Q: How does a small helical binder grip a site where hydrophobic strand residues lie beside polar, acidic loops? The target is a DUF2147 domain-containing protein from Xanthobacteraceae.

Target sequence: MRGLSPLLAALATLPFLATASLAASPDAAGVWLTDDGEAAVEFKACPEGLCGTIVWLKTPLDEGQPAQDDNNPDASLRSRPLCGLPIVGGLRRNGDRLDGGWIYDPESGRRYQLVIRQHEREALDVTAYMGVEALGQTVAWHRAPAGQERCAPPAKAGR

Starting 63-residue minibinder: MSLAALFRFLLRRLRERYGRSSLFFGMFYYEALNRLDNGGELSEQEERIMRRAIRKMRRALAA

Folding the sequences together gives this model.
Amino acid sequence: MRGLSPLLAALATLPFLATASLAASPDAAGVWLTDDGEAAVEFKACPEGLCGTIVWLKTPLDEGQPAQDDNNPDASLRSRPLCGLPIVGGLRRNGDRLDGGWIYDPESGRRYQLVIRQHEREALDVTAYMGVEALGQTVAWHRAPAGQERCAPPAKAGR
Amino acid sequence: MSLAALFRFLLRRLRERYGRSSLFFGMFYYEALNRLDNGGELSEQEERIMRRAIRKMRRALAA
Repeated sequence: MRGLSPLLAALATLPFLATASLAASPDAAGVWLTDDGEAAVEFKACPEGLCGTIVWLKTPLDEGQPAQDDNNPDASLRSRPLCGLPIVGGLRRNGDRLDGGWIYDPESGRRYQLVIRQHEREALDVTAYMGVEALGQTVAWHRAPAGQERCAPPAKAGR
Repeated sequence: MSLAALFRFLLRRLRERYGRSSLFFGMFYYEALNRLDNGGELSEQEERIMRRAIRKMRRALAA
């Protein structure tokens, strides 16, 4: 008689492997801190797919005034406040990534093509590029903590 | 000390401290640095952007 039984390979463990698919598609909805910690961006569903707006700034005032989109190449847009500014649009689901979108960087006034991948629940790999994705730059954005401060609604400046 | 040299110094120190994290989408900055390396000039607006980035990097390194 042999010492090992076929029953030691307990069949009950096989069904467990089918439930771990959270990494299969990005779940980017919600609030994310940029990798430099200078802003938080909220992703929401929108008619064109997934859109992102600035919802918090580490430095919300510039010389005592709300920070503005003052590096925009279009002079008529430079007075827009950075808080609430739309900076991501056109993202579409494409298998294990979001792509086809754009990101606007108000710091440089430049717009890039955008791809988002997600390998962990609490982090996004954000790739900004022009023309060739392999020549782009990837940074990590992290899900904002509970209680993340947000841009104030119109503050009552009176008394 | 040149603007390009200071920017590269600070960026190198941030990369050493934070690993693969980056404070910026780098394409604008790399184009600007390359122009300066080749004897070109930045516009007033581009120079302001570079100086703002330097201030951000200094704050991150001081923490």

A: It must cover greasy surface while giving nearby charges suitable partners. No binder here has been made or assayed, so structures and outcomes alike are predictions.

Q: Each step mutates the parent sequence, the best binder so far. In E31R/R52F/K56A, binder Glu31, Arg52 and Lys56 start out salt-bridged to target Arg110, Asp70 and Glu107, respectively. Is predicted affinity enhanced?

A: No, diminished, with no reliable binding pose. Removing three favorable charge pairs may explain it, though their shares are unknown.

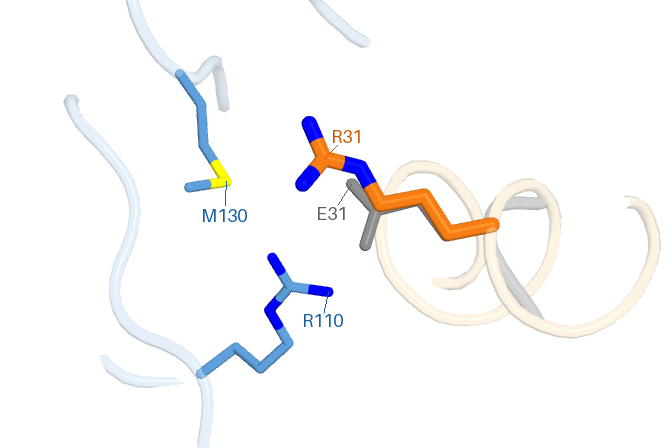
E31R overlaid on the parent's pose near Arg110 and Met130, with the old side chain gray, the new one orange and target residues blue. Each close-up shows one of several predicted models, with close polar atoms joined by dashes; the description keeps to bonds found in a majority of the models.

Q: F24M replaces a loop phenylalanine that only grazes target Glu107, Gln137 and Val139. Does modelled binding rise?

A: Yes, it rises, and F24M joins the parent sequence. Met24 packs against target Trp141, and binder Phe25 gains target Tyr112. A flexible chain may fit here better than a rigid ring.

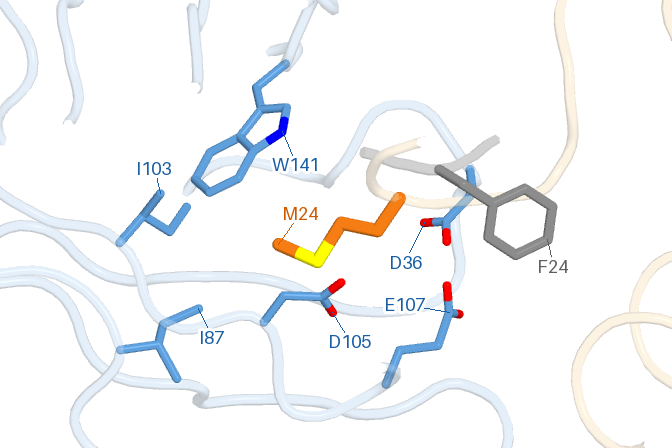
F24M amid target Ile103, Asp105, Glu107 and Trp141.

Q: In G26S/F28Y/M50L, Gly26's backbone hydrogen-bonds to target Gln137, Phe28 rests on target Ser108 and Arg110, and Met50 has no steady partner. What happens to predicted binding?

A: It drops sharply, leaving no dependable pose. Tyrosine's hydroxyl might fit poorly, but no mutation is isolated.

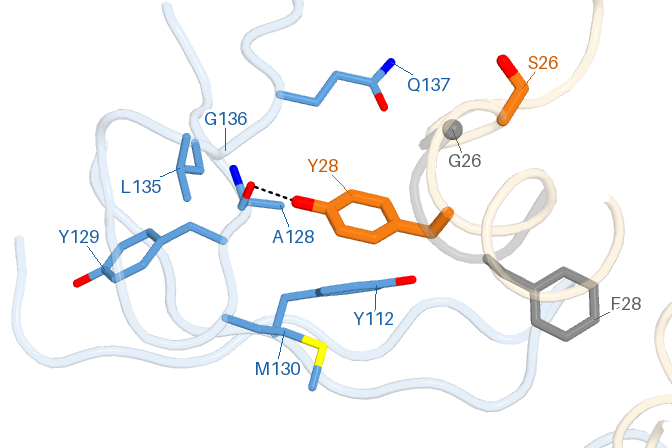
F28Y and G26S near target Tyr112, Ala128 and Gln137.

Q: E31Q/K56I neutralizes two charges. Glu31 pairs with target Arg110, while Lys56 bridges target Asp36 and Glu107 and lies against Glu38. Is computed affinity enhanced?

A: No, greatly diminished, and the pose is uncertain. Neither replacement can form salt bridges, and isoleucine seems ill-suited to acidic surroundings.

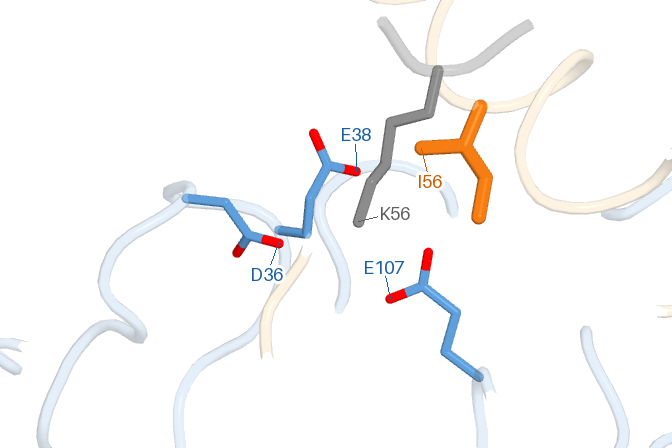
K56I beside target Asp36, Glu38 and Glu107.

Q: F28H/K56L alters the ring on target Ser108 and Arg110, plus that same lysine. Does predicted binding rise?

A: No, it falls steeply, without a trustworthy pose. Histidine is smaller and more polar than phenylalanine, and leucine lacks lysine's charge; either could matter.

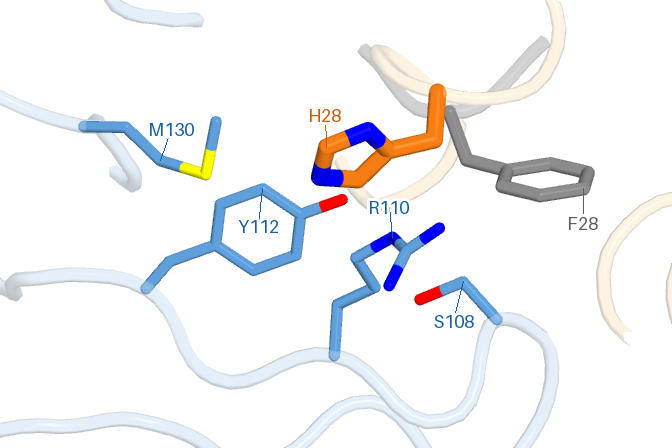
F28H near target Ser108, Arg110 and Tyr112.

Q: What happens with F28N alone, replacing the ring that covers target Ser108 and Arg110?

A: Predicted binding goes far down, and no clear pose remains. This isolates binder position 28: a small amide probably cannot replace a broad nonpolar face lying against arginine.

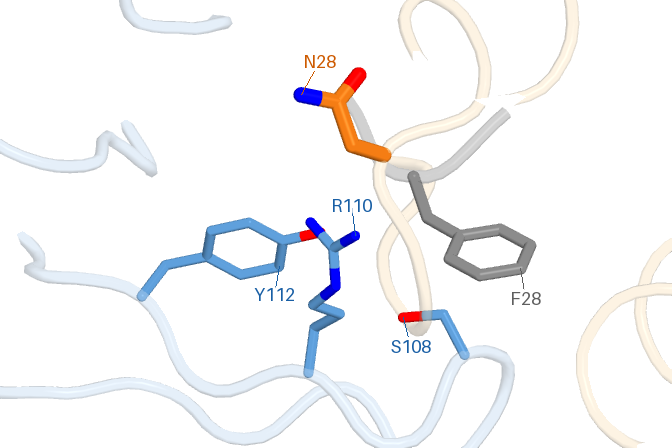
F28N overlaid on the parent's pose by target Ser108, Arg110 and Tyr112.

Q: F28L/R52K keeps a hydrophobe where Phe28 meets target Ser108 and Arg110, and a positive charge where Arg52 bridges target Asp62 and Asp70. Is modelled affinity enhanced?

A: No, much diminished, with no convincing pose. Leucine may lack the ring's flat shape, although the lysine's contribution is unresolved.

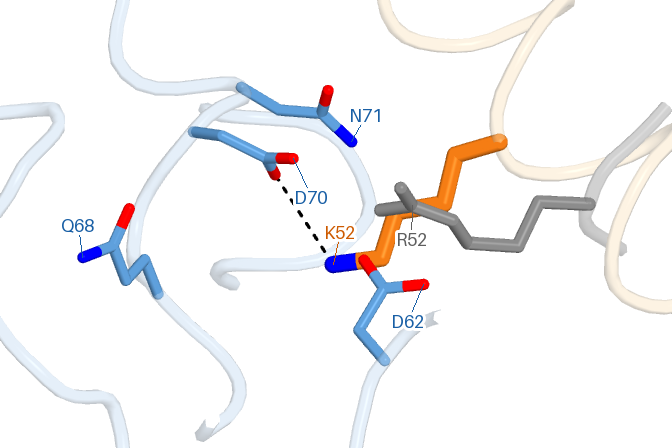
R52K near target Asp62, Asp70 and Asn71.

Q: In F25L/F28M/I49N, Phe25 packs against target Ile103, Asp105, Tyr112 and Ala128, Phe28 against Ser108 and Arg110, and Ile49 against Asn71 and Ser108. Does computed binding rise?

A: No, it falls heavily, and placement is unreliable. Losing two rings and a branched hydrophobe plausibly strips away too much packing.

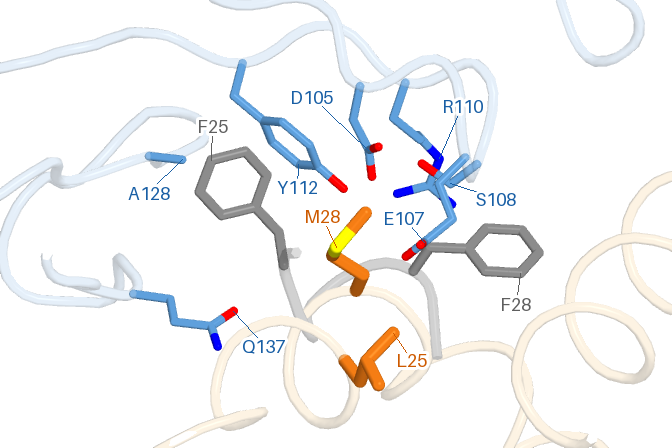
F25L and F28M overlaid on the parent's pose near target Asp105, Arg110, Tyr112 and Ala128.

Q: R48K/R52Q changes two arginines on the binder's third helix. Arg48 just brushes target Asp70 and Asn71; Arg52 bridges target Asp62 and Asp70. What happens to predicted binding?

A: It goes up, and both mutations are kept. Lys48 takes over the Asp70 salt bridge, and both new residues hydrogen-bond to target Asn71. Binder Gln45 shifts its bond from Asn71's backbone to its side chain. Together, these shorter residues seem to match the polar loop better.

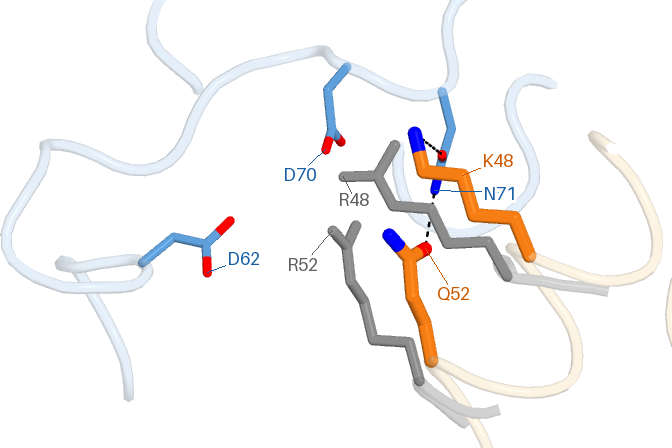
R52Q and R48K beside target Asp62, Asp70 and Asn71.

Q: N34S changes a second-helix residue with no lasting target contact. Is predicted affinity enhanced?

A: No, comparable, so the parent sequence stays. Ser34 also stays off the target, which may explain the tolerance, though binder Met24 picks up target Ile103.

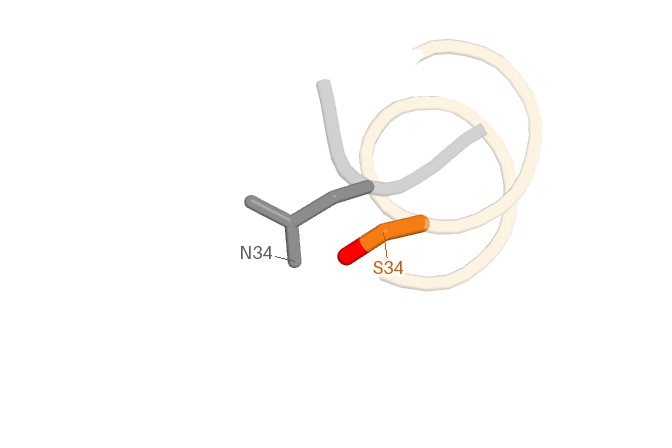
N34S, with no target residue close enough to draw.

Q: In F25V/I49L, Phe25 sits among target Ile103, Asp105, Tyr112, Ala128 and Val139, while Ile49 meets target Asn71 and Ser108. Does modelled binding rise?

A: No, it falls a long way, and no pose is secure. Valine is probably too short to span that patch, but leucine's different branching could contribute.

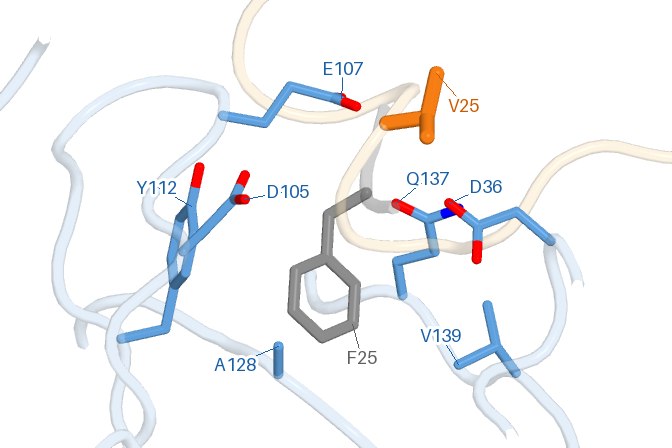
F25V overlaid on the parent's pose near target Asp105, Tyr112, Ala128 and Val139.

Q: F28L/I49L changes two residues that both touch target Ser108, with Phe28 also on Arg110 and Ile49 on Asn71. What happens to computed binding?

A: It drops severely, with no credible pose. Both positions stay hydrophobic, suggesting that shape matters at one or both.

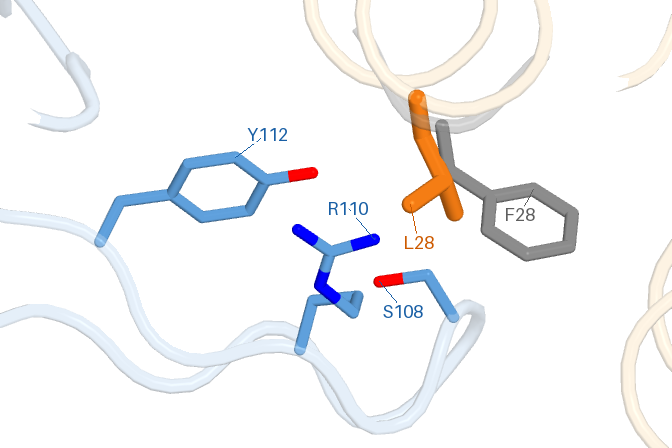
F28L near target Ser108, Arg110 and Tyr112.

Q: M57Y puts a ring at a third-helix position lacking steady target contact. Is predicted affinity enhanced?

A: No, diminished. Tyr57 finds no partner, while binder Gln45 loses its bond to target Asn71 and binder Lys48 its bridge to target Asp70. The added bulk may shift the helix.

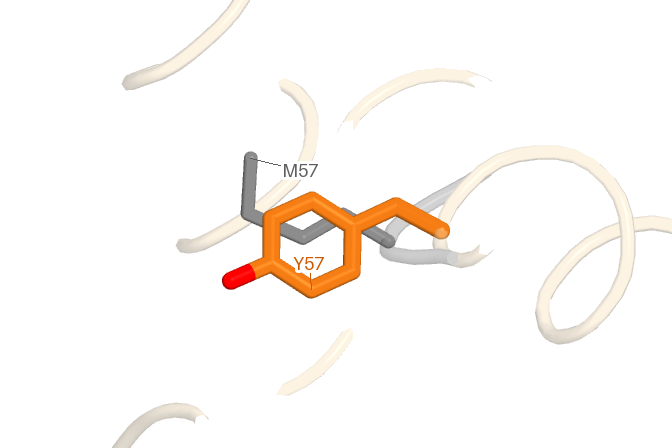
M57Y, with no target residue within drawing range.

Q: In L23A/Y29I, Leu23 skims target Asp36 and Glu107, while Tyr29 packs against and hydrogen-bonds to Glu107. Does modelled binding rise?

A: No, it falls sharply, leaving the pose in doubt. Losing tyrosine's ring may hurt, or Leu23 may support the binder's loop.

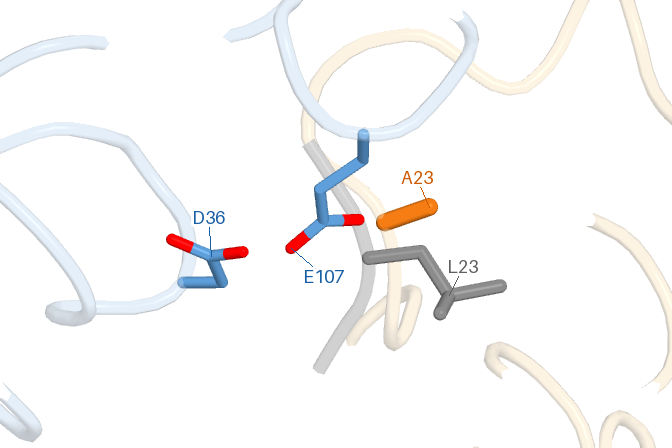
L23A beside target Asp36 and Glu107.

Q: F28Y/Y30N/R55A changes the ring on target Ser108 and Arg110, plus two residues without steady target contacts. What happens to predicted binding?

A: It goes far down, with no settled pose. Suspicion again falls on the added hydroxyl, though the other mutations could disturb the binder's fold.

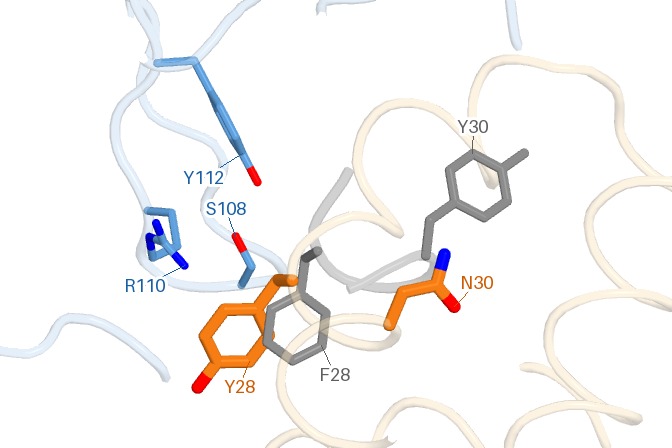
F28Y and Y30N, with target Ser108, Arg110 and Tyr112.

Q: In M24A/Y29W/K56M, Met24 packs on target Asp105 and bonds through its backbone to Asp36 and Glu107. Tyr29 and Lys56 also engage Glu107, and Lys56 reaches Asp36 and Glu38. Is computed affinity enhanced?

A: No, strongly diminished, and no reliable pose emerges. Altering three partners of Glu107 together probably disrupts the fit around these acidic loops.

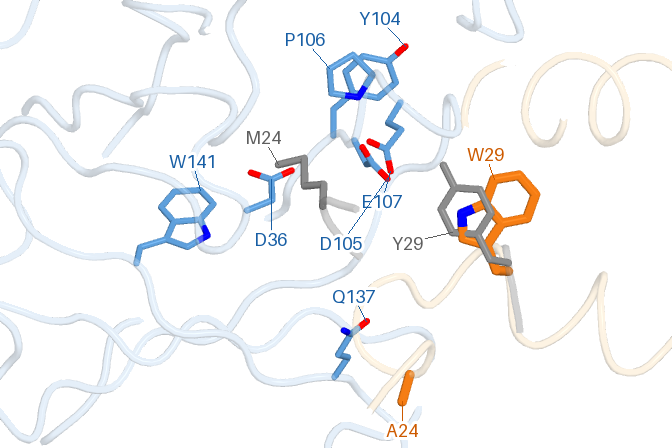
M24A and Y29W overlaid on the parent's pose near target Asp36, Asp105 and Glu107.

Q: In L6E/G26S/E44P, only Gly26 steadily contacts the target, through its backbone bond to Gln137. Does predicted binding rise?

A: Yes, it rises, and all three carry forward. Ser26 keeps that bond and adds one from its hydroxyl to Gln137, so serine alone is unlikely to explain the G26S/F28Y/M50L result. Glu6 and Pro44 stay off the target, but proline near a helix's start may steady it. Credit cannot be divided.

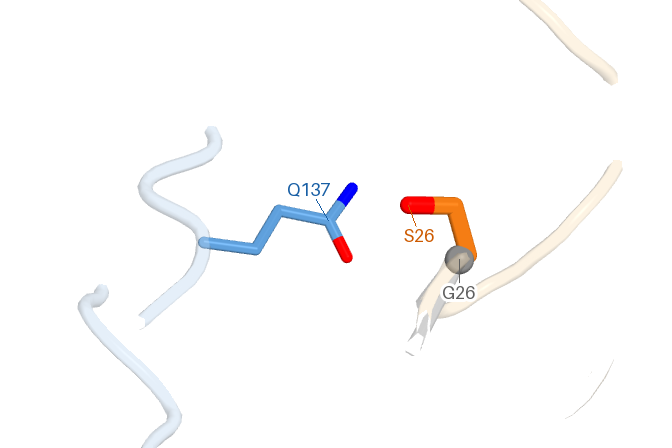
G26S beside target Gln137.

Q: L14V/L33A shrinks leucines in the first and second helices, neither in steady contact with the target. What happens to modelled binding?

A: It goes up, and both are kept, although neither new residue engages the target. Binder Met27 gains target Gly136, and binder Tyr29 gains packing on target Ser108 but loses its Glu107 hydrogen bond. Binder Glu31 and Lys48 lose their salt bridges, and binder Arg35 approaches the like-charged target Arg110. These mixed changes do not explain the gain.

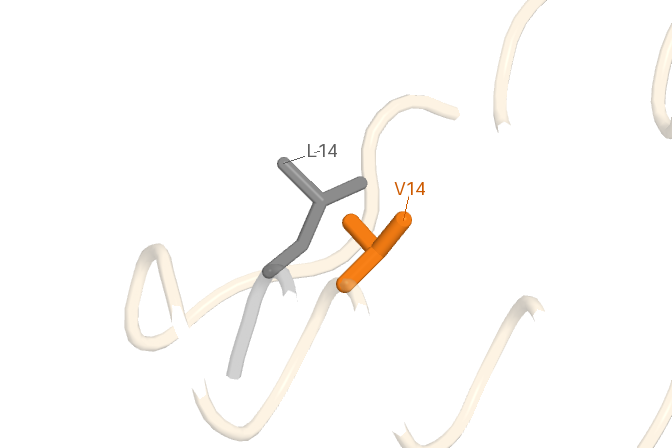
L14V, with no target residue near enough to show.

Q: Which design is best overall?

A: The one carrying L6E/L14V/F24M/G26S/L33A/E44P/R48K/R52Q. It is predicted to bind far better than the start, with a confidently modelled interface.

Final sequence: MSLAAEFRFLLRRVRERYGRSSLMFSMFYYEAANRLDNGGELSPQEEKIMRQAIRKMRRALAA

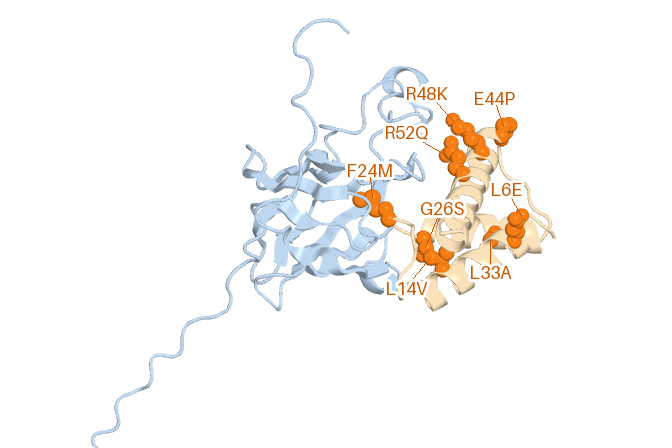
The final complex, with the target pale blue, the binder pale orange and side chains that differ from the start as orange spheres.

Q: What does this target want from a binder?

A: The predictions favor a hydrophobic center: binder Phe25 and Met27 over target Tyr112 and Ala128, flexible Met24 beside them, and Phe28 against target Ser108 and Arg110. Binder Tyr29 and Ile49 add packing at Ser108.

Around that center, they favor matched polar groups. Binder Ser26 bonds to target Gln137, binder Gln45, Lys48 and Gln52 to target Asn71, and binder Lys56 and Glu46 pair with target Glu107 and Arg110, respectively.

They argue against replacing Phe28, most directly with asparagine, and against tyrosine at binder position 57. Shrinking Phe25, replacing Tyr29 or Ile49, and removing Lys56's charge also look risky, though those mutations only ever appear alongside others.